Editing a minibinder against an SRPBCC domain-containing protein

The target is an SRPBCC domain-containing protein from a Bacteroidota bacterium: MAQEYSNRINVTVNAPVDAVWQALTDPTMIRQYYFGVNTIGEWKEGNTIIYKGEWQGKKFQGKGKVLQMEDEKLLRHSYWSDMSGQPDEPEFYHIITYELKGEDGHTKLTLTEENLASEDMKEKSARLWQTIFDNLKKLLEKEPVK

The starting design is an 83-residue minibinder: GLSYQAFKVLIFLEVFAKQGDEEAKEILKKYEEYEKSGDEKSAIDLLEEAYDENMDKYIKKAPDLKDEEKRQEYNFVRFILLQ

Folding the sequences together gives this model.
């Protein structure tokens, strides 16, 4: 496989693990921290998730397959975008893994991203994931549930 | 329709023009003139040349990070780049 770069990002979210887990899988929450993207599909191993994005009438789409899921502990899925310039073939999908560990009302979240095509993509993607998780923290920590 | 490169560049130009970048405004004005006249080849060529010349330039332009709307728009551009 020609795409050998990966990222690993750790963040602590001041929210319980069930709230963080819901944010990873609930379309209404994903839209709020993930650039307005609508997700379609059930988060269950083997299923396809469709990612639909739009900016002022300009539409784009991605998709992935749920590869592994353990409620409130682990979510692994693939991802490919129709804007990537790469064929819709498994070898060009990125692999994204979220691991959660709950600790007395806060959650340690580890993101692993694999099969990145270049060091430049790796660096830019890592910085974007930091932004995504900042958005997630603002969503969950600013308006506590329960 | 548009190639993925032209699609991304159009989004970048519209964001930066809205935020006051004069070069982005000039490119969009030319694009709209070509589109209005029906010259699709020139419109597409303009966008693809803009992509080839300066994609990193548009990404590196720092919006005012204290302005939440501009920061969100800038982050959306970063997201689009990585799609």

All structures and binding outcomes here are computed predictions, and none is measured in the laboratory.

Would you expect L82D to loosen the starting design's hold on the target? Yes, the predicted hold is far looser. Binder L82, near the end of helix 4, rests against K124, S125 and L128 on a target helix, while the aspartate design has no reliable pose. A short, charged side chain probably cannot replace leucine's nonpolar surface, even with a lysine nearby. The starting design remains the running best.

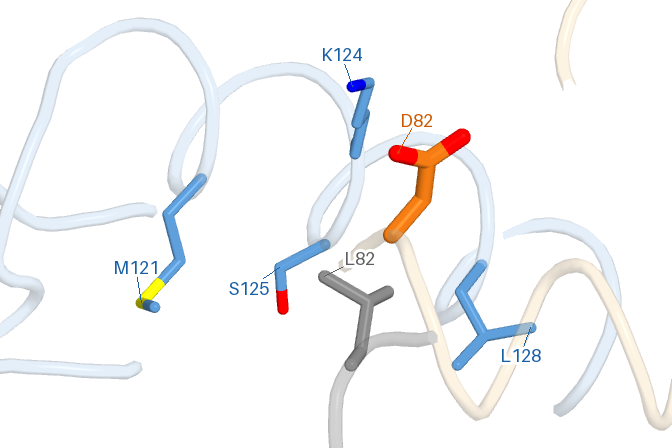
L82D is overlaid on the earlier pose, with the old side chain in gray, the new in orange, and target M121, K124, S125 and L128 in blue. These views use one predicted model apiece and draw its polar contacts as dashes; the text goes by what most predictions agree on, which may be fewer bonds.

How does Y4R fare against the running best? It is predicted to do far worse. Y4, early in binder helix 1, lies against M83 and G85 in a target loop. With arginine the complex cannot be placed with confidence, perhaps because a long, charged side chain suits this uncharged spot poorly.

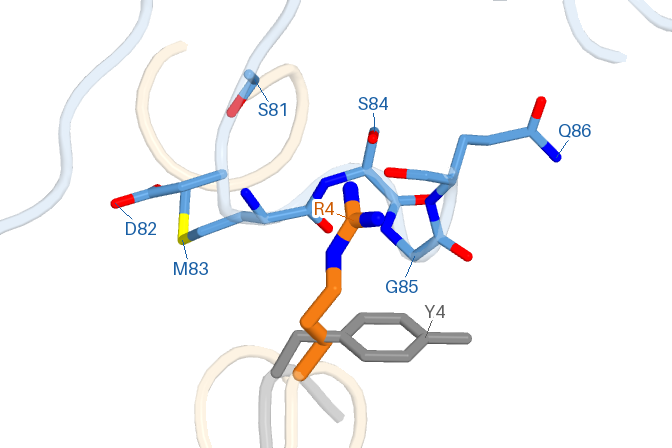
Y4R is overlaid on the earlier pose near target M83, S84 and G85.

Does K8E retain, exceed or fall short of the running best's predicted binding? It falls far short. K8, in binder helix 1, touches target M83 and hydrogen bonds to its backbone. Glutamate is shorter and cannot donate a hydrogen bond to a backbone carbonyl, which may be why no convincing pose emerges.

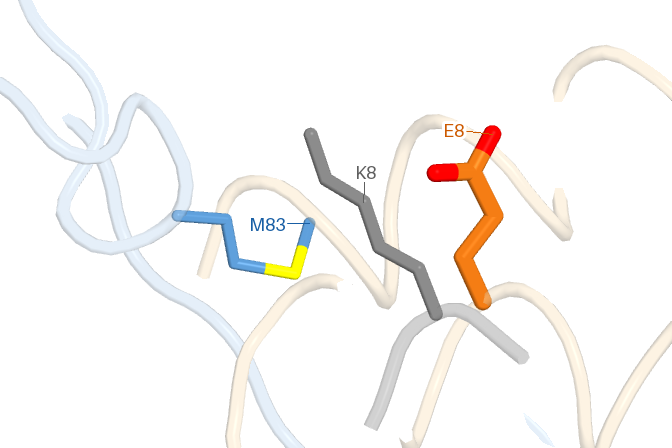
K8E is overlaid on the earlier pose beside target M83.

After F79V, is the binder expected to bind more or less avidly? Far less avidly, it seems. F79, in binder helix 4, nestles among target Y34, F35, V37, F60 and L128, a hydrophobic cluster rich in rings. Valine is probably too small to span it, and the design's placement becomes uncertain.

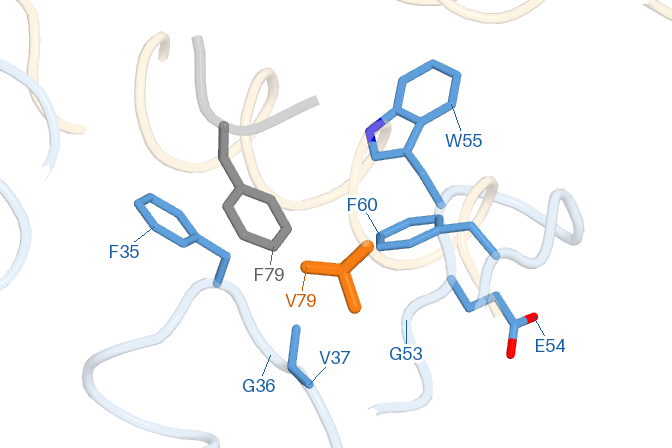
F79V is overlaid on the earlier pose near target F35, V37, W55 and F60.

Does L82A compromise binding relative to the running best? Yes, severely, in the prediction. Leucine's contacts with target K124, S125 and L128 give way to a complex with no dependable pose. Alanine adds no charge, so losing leucine's bulk appears to be damaging in itself.

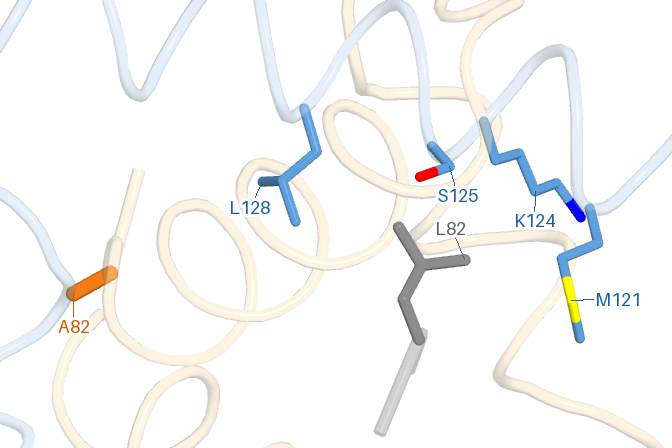
L82A is overlaid on the earlier pose beside target K124, S125 and L128.

Would you expect Y4P to loosen the binder's hold? No, the modelled hold tightens. Proline keeps tyrosine's contact with target M83 but not with G85, and binder I80 also loses contact with M83. These losses do not explain the gain. Proline is often comfortable at the start of a helix and, unlike arginine, is compact and uncharged, which may help. This design becomes the running best.

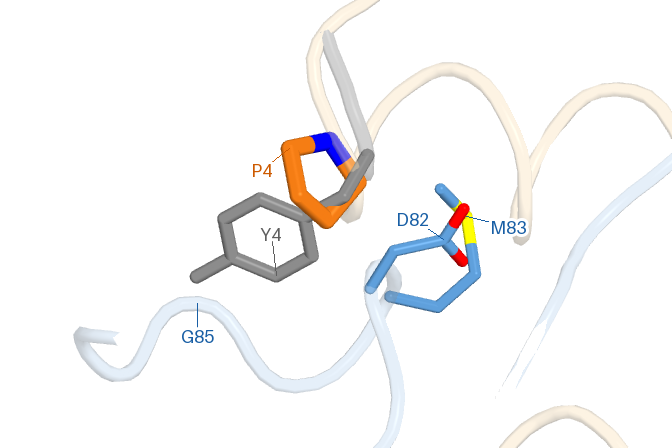
Y4P is shown beside target D82, M83 and G85.

How do I11V, E14T, E49K and A62I together compare with the running best? They are predicted to outperform it. In binder helix 1, V11 touches target W55 as isoleucine did, and T14 trades glutamate's salt bridge with target K58 for packing against W55. Positions 49 and 62, in helix 3, make no lasting target contact before or after.

Elsewhere, binder L2, L10 and L65 gain contacts with target K58, W55 and R127, respectively. Binder V15 leaves target W55, binder N75 leaves target T131, and binder R78 loses its hydrogen bond to the backbone of target R127. Reworked packing around W55 may help, but no single edit can take the credit. All four are carried into the new running best.

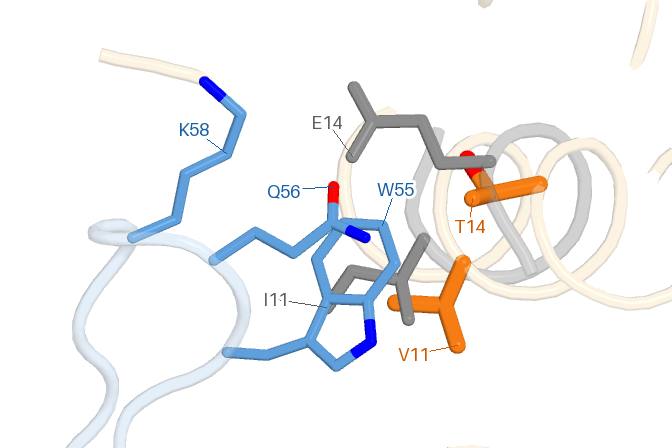
E14T and I11V are shown with target W55, Q56 and K58.

Does F79L retain, exceed or fall short of the running best's binding? It is computed to fall far short. Leucine still meets target F35 and F60 but no longer reaches Y34, V37 or L128, and binder F7 loses target F60. New contacts, including a salt bridge from binder E68 to target K138, do not compensate. Together with F79V, this suggests that the cluster needs a ring's breadth as well as hydrophobicity.

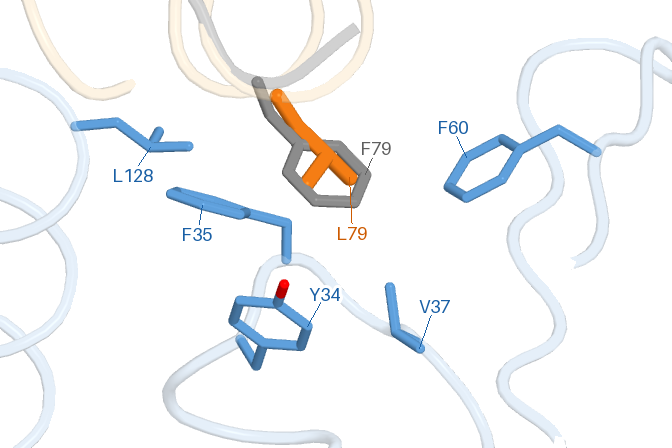
F79L is shown among target Y34, F35, V37, F60 and L128.

After S37A, does the binder bind more or less avidly? Apparently neither, as predicted binding is about the same. Neither serine nor alanine makes a persistent target contact from this spot in binder helix 2, so the hydroxyl seems dispensable. The edit is not kept.

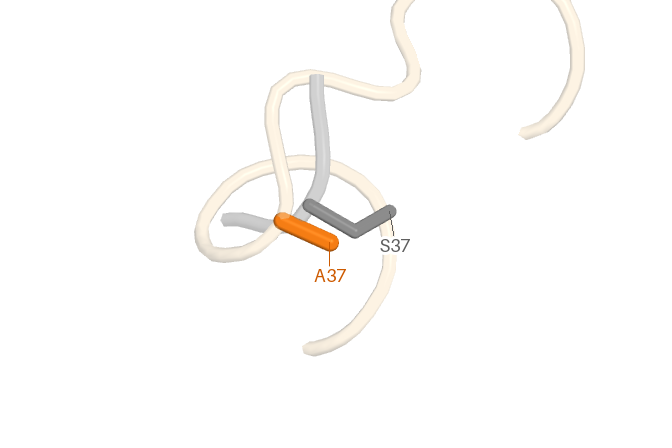
S37A is shown with no target residue close enough to draw.

Does V11T compromise binding? Yes, the prediction is far worse. Threonine resembles valine in shape and still touches target W55, but it swaps a methyl for a hydroxyl. Binder L10 loses its contact with W55, while binder E68 pairs with target K138. Since isoleucine and valine both serve here, the tryptophan probably favors a nonpolar neighbor.

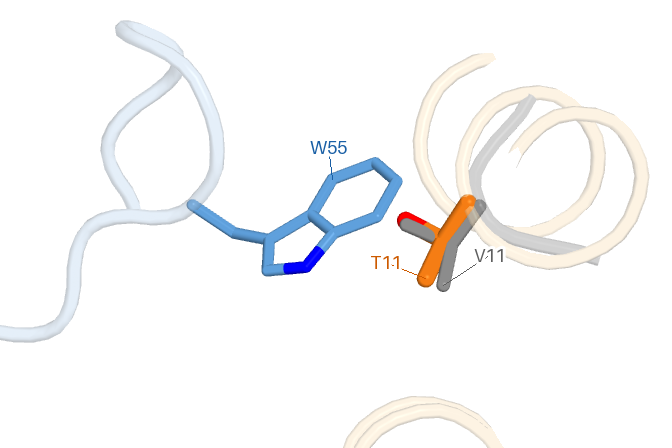
V11T is shown against target W55.

Would you expect E26K to loosen the binder's hold? No, the computed hold is essentially unchanged. Position 26, in binder helix 2, has no regular target contact with either residue, which likely explains why reversing its charge matters so little. The running best keeps E26.

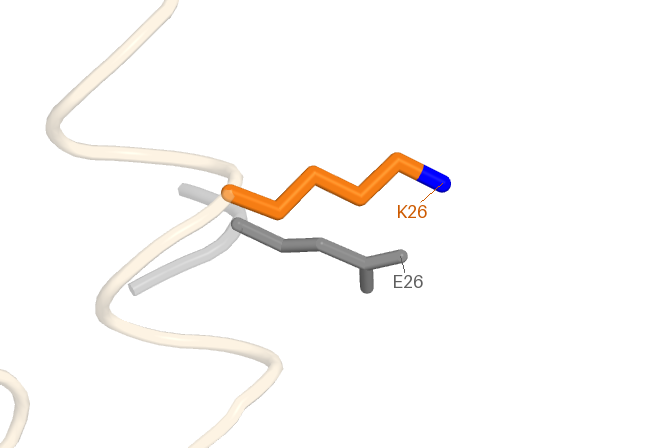
E26K is shown with no target residue near enough to appear.

How does I80L fare against the running best? It is predicted to underperform. I80, in binder helix 4, sits firmly against target F60, whereas leucine only grazes F60 and M83. The two side chains are the same size, so isoleucine's branch near the backbone probably gives the closer fit.

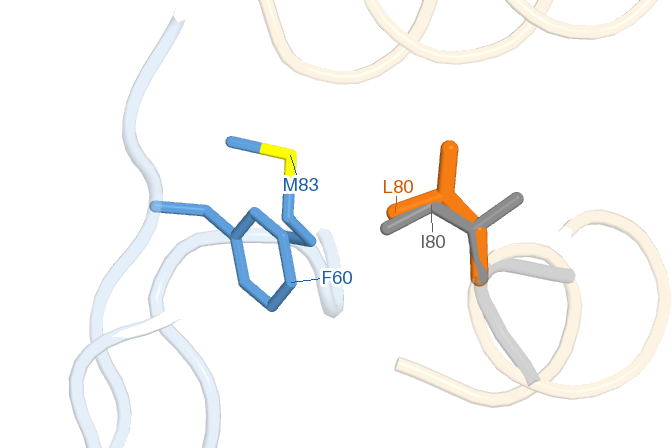
I80L is shown beside target F60 and M83.

Do F7Y, K8R, Q72N and I80M together retain, exceed or fall short of the running best's binding? They fall far short in the prediction, leaving no trustworthy pose. Beforehand, binder F7 lies against target K58, F60 and M83, and binder K8 hydrogen bonds to the M83 backbone. In binder helix 4, Q72 just brushes target K138 and I80 meets target F60. Each edit is conservative, but several alter the packing around F60 and M83 at once. Their separate effects are unknown.

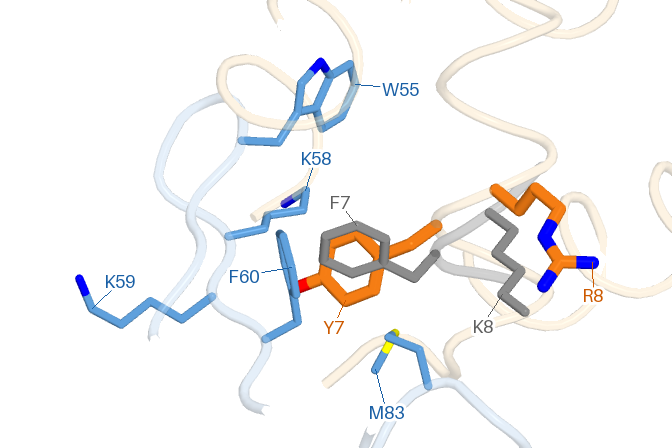
F7Y and K8R are overlaid on the earlier pose near target K58, F60 and M83.

After L10F, does the binder bind more or less avidly? More avidly, the prediction suggests. In binder helix 1, phenylalanine keeps leucine's contacts with target W55 and K58 and also reaches Q56. Binder T14 now hydrogen bonds to W55 and packs against Q56 instead, and binder F7 gains target K59. The broader ring probably covers this stretch better, outweighing the loss of binder L65's contact with target R127 and binder R71's salt bridge with target D134. This design becomes the running best.

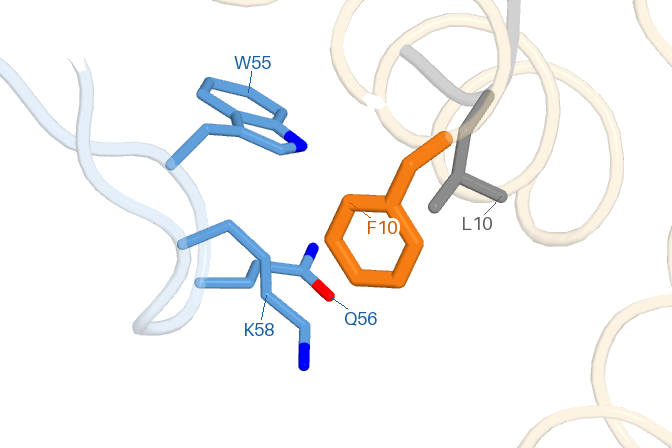
L10F is shown with target W55, Q56 and K58.

Does F76M compromise binding relative to the running best? Yes, predicted binding drops sharply. F76, in binder helix 4, touches both F35 and W55 of the target. Methionine keeps only W55, and a new contact between binder Q83 and target F60 does not make up for it. A rigid ring seems to bridge these aromatic residues better than a flexible chain.

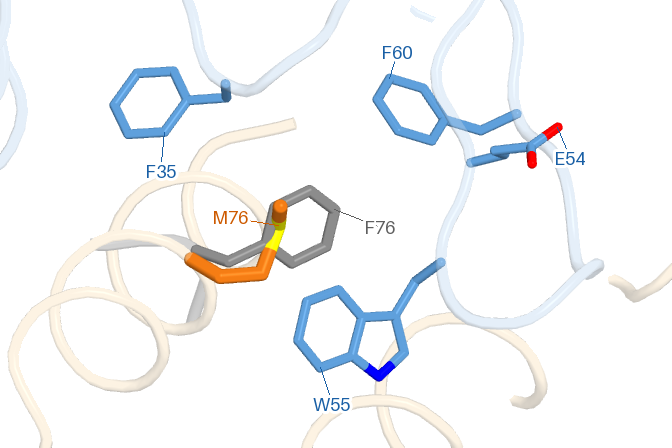
F76M is shown among target F35, W55 and F60.

Would you expect F10M, N75Q, F76M and I80R together to loosen the hold? Yes, the modelled hold is far looser, with no credible pose. The edits remove the binder rings on either side of target W55, lengthen binder N75 where it touches target F35, and put a charge in place of the isoleucine against target F60. F76M is costly alone, but the share of the others cannot be separated.

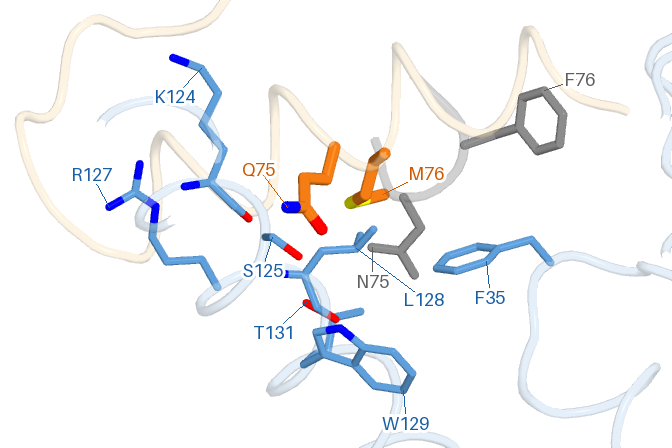
N75Q and F76M are overlaid on the earlier pose near target F35, L128 and T131.

How do E35D, N75L, F79Y and L82H together compare with the running best? They are predicted to do far worse. In binder helix 2, the shorter D35 loses glutamate's salt bridge with target K58. Binder L75 keeps target F35 and adds T131, binder Y79 keeps phenylalanine's partners, and binder H82 keeps target S125 and L128 but loses K124.

Binder Q83 gains contacts with target S81, while binder R78 loses its packing on target L128 and its hydrogen bonds to T131 and the R127 backbone. These losses, or a hydroxyl in the hydrophobic cluster, could account for the drop, but no one edit can be blamed.

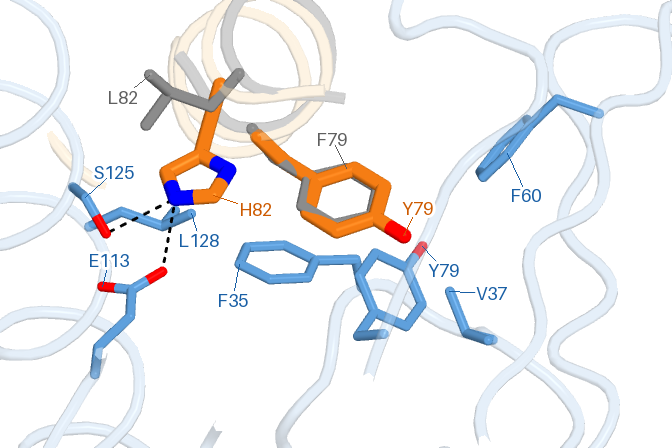
F79Y and L82H are shown with target F35, V37, F60, S125 and L128.

Do V11S, Q72K, F79V and L82V together retain, exceed or fall short of the running best's predicted binding? They fall far short, and the pose is uncertain. Binder Q72 has no steady partner to lose, but the other edits shrink side chains that meet target W55, the F35 and F60 cluster, and the K124 to L128 stretch. Lost nonpolar packing is the likely cause, and F79V alone is already very damaging in the starting design.

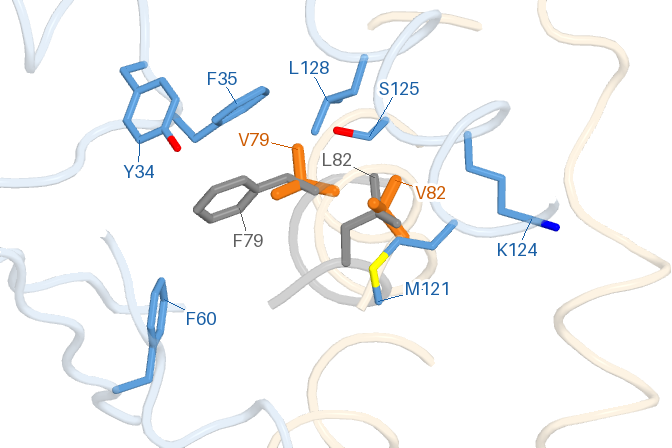
F79V and L82V are overlaid on the earlier pose near target F35, F60, K124 and L128.

Which design is best overall? It is the one that combines Y4P, L10F, I11V, E14T, E49K and A62I, with a confidently modelled interface and far better predicted binding than the starting design.

Its sequence is: GLSPQAFKVFVFLTVFAKQGDEEAKEILKKYEEYEKSGDEKSAIDLLEKAYDENMDKYIKKIPDLKDEEKRQEYNFVRFILLQ

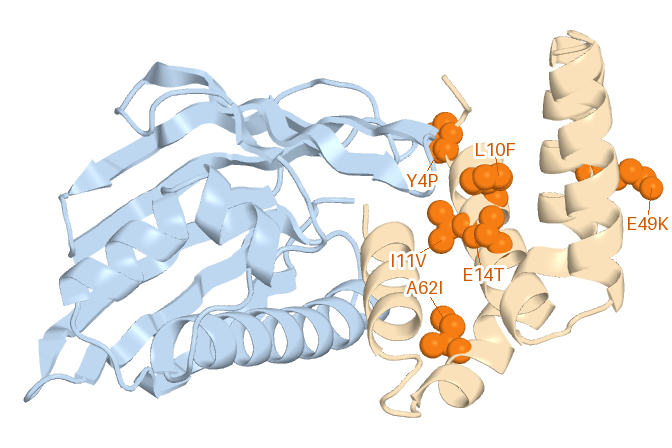
The final complex shows the target in pale blue, the binder in pale orange, and side chains changed from the start as orange spheres.

What does this target want from a binder? The predictions favor close nonpolar packing from helices 1 and 4. In helix 4, that means phenylalanine at 76 against target F35 and W55, phenylalanine at 79 in the hydrophobic cluster, isoleucine at 80 against target F60, and leucine at 82 against target K124, S125 and L128. In helix 1, they favor proline at 4 and lysine at 8 by target M83, phenylalanine at 10 along target W55, Q56 and K58, and a nonpolar residue such as valine at 11.

Other modelled contacts are not tested by single edits. Binder F7 packs against target K58 to F60 and M83, and binder Y31 and E35 engage target K58. Binder T14, R78 and Q83 hydrogen bond to target W55, the R127 and T131 pair, and the Y79 to S84 stretch, respectively.

The predictions argue against losing the rings at binder positions 76 and 79, shrinking or charging 82, swapping isoleucine for leucine at 80, and placing arginine at 4, glutamate at 8 or a hydroxyl at 11. The edits at 26 and 37, away from the interface, make little predicted difference.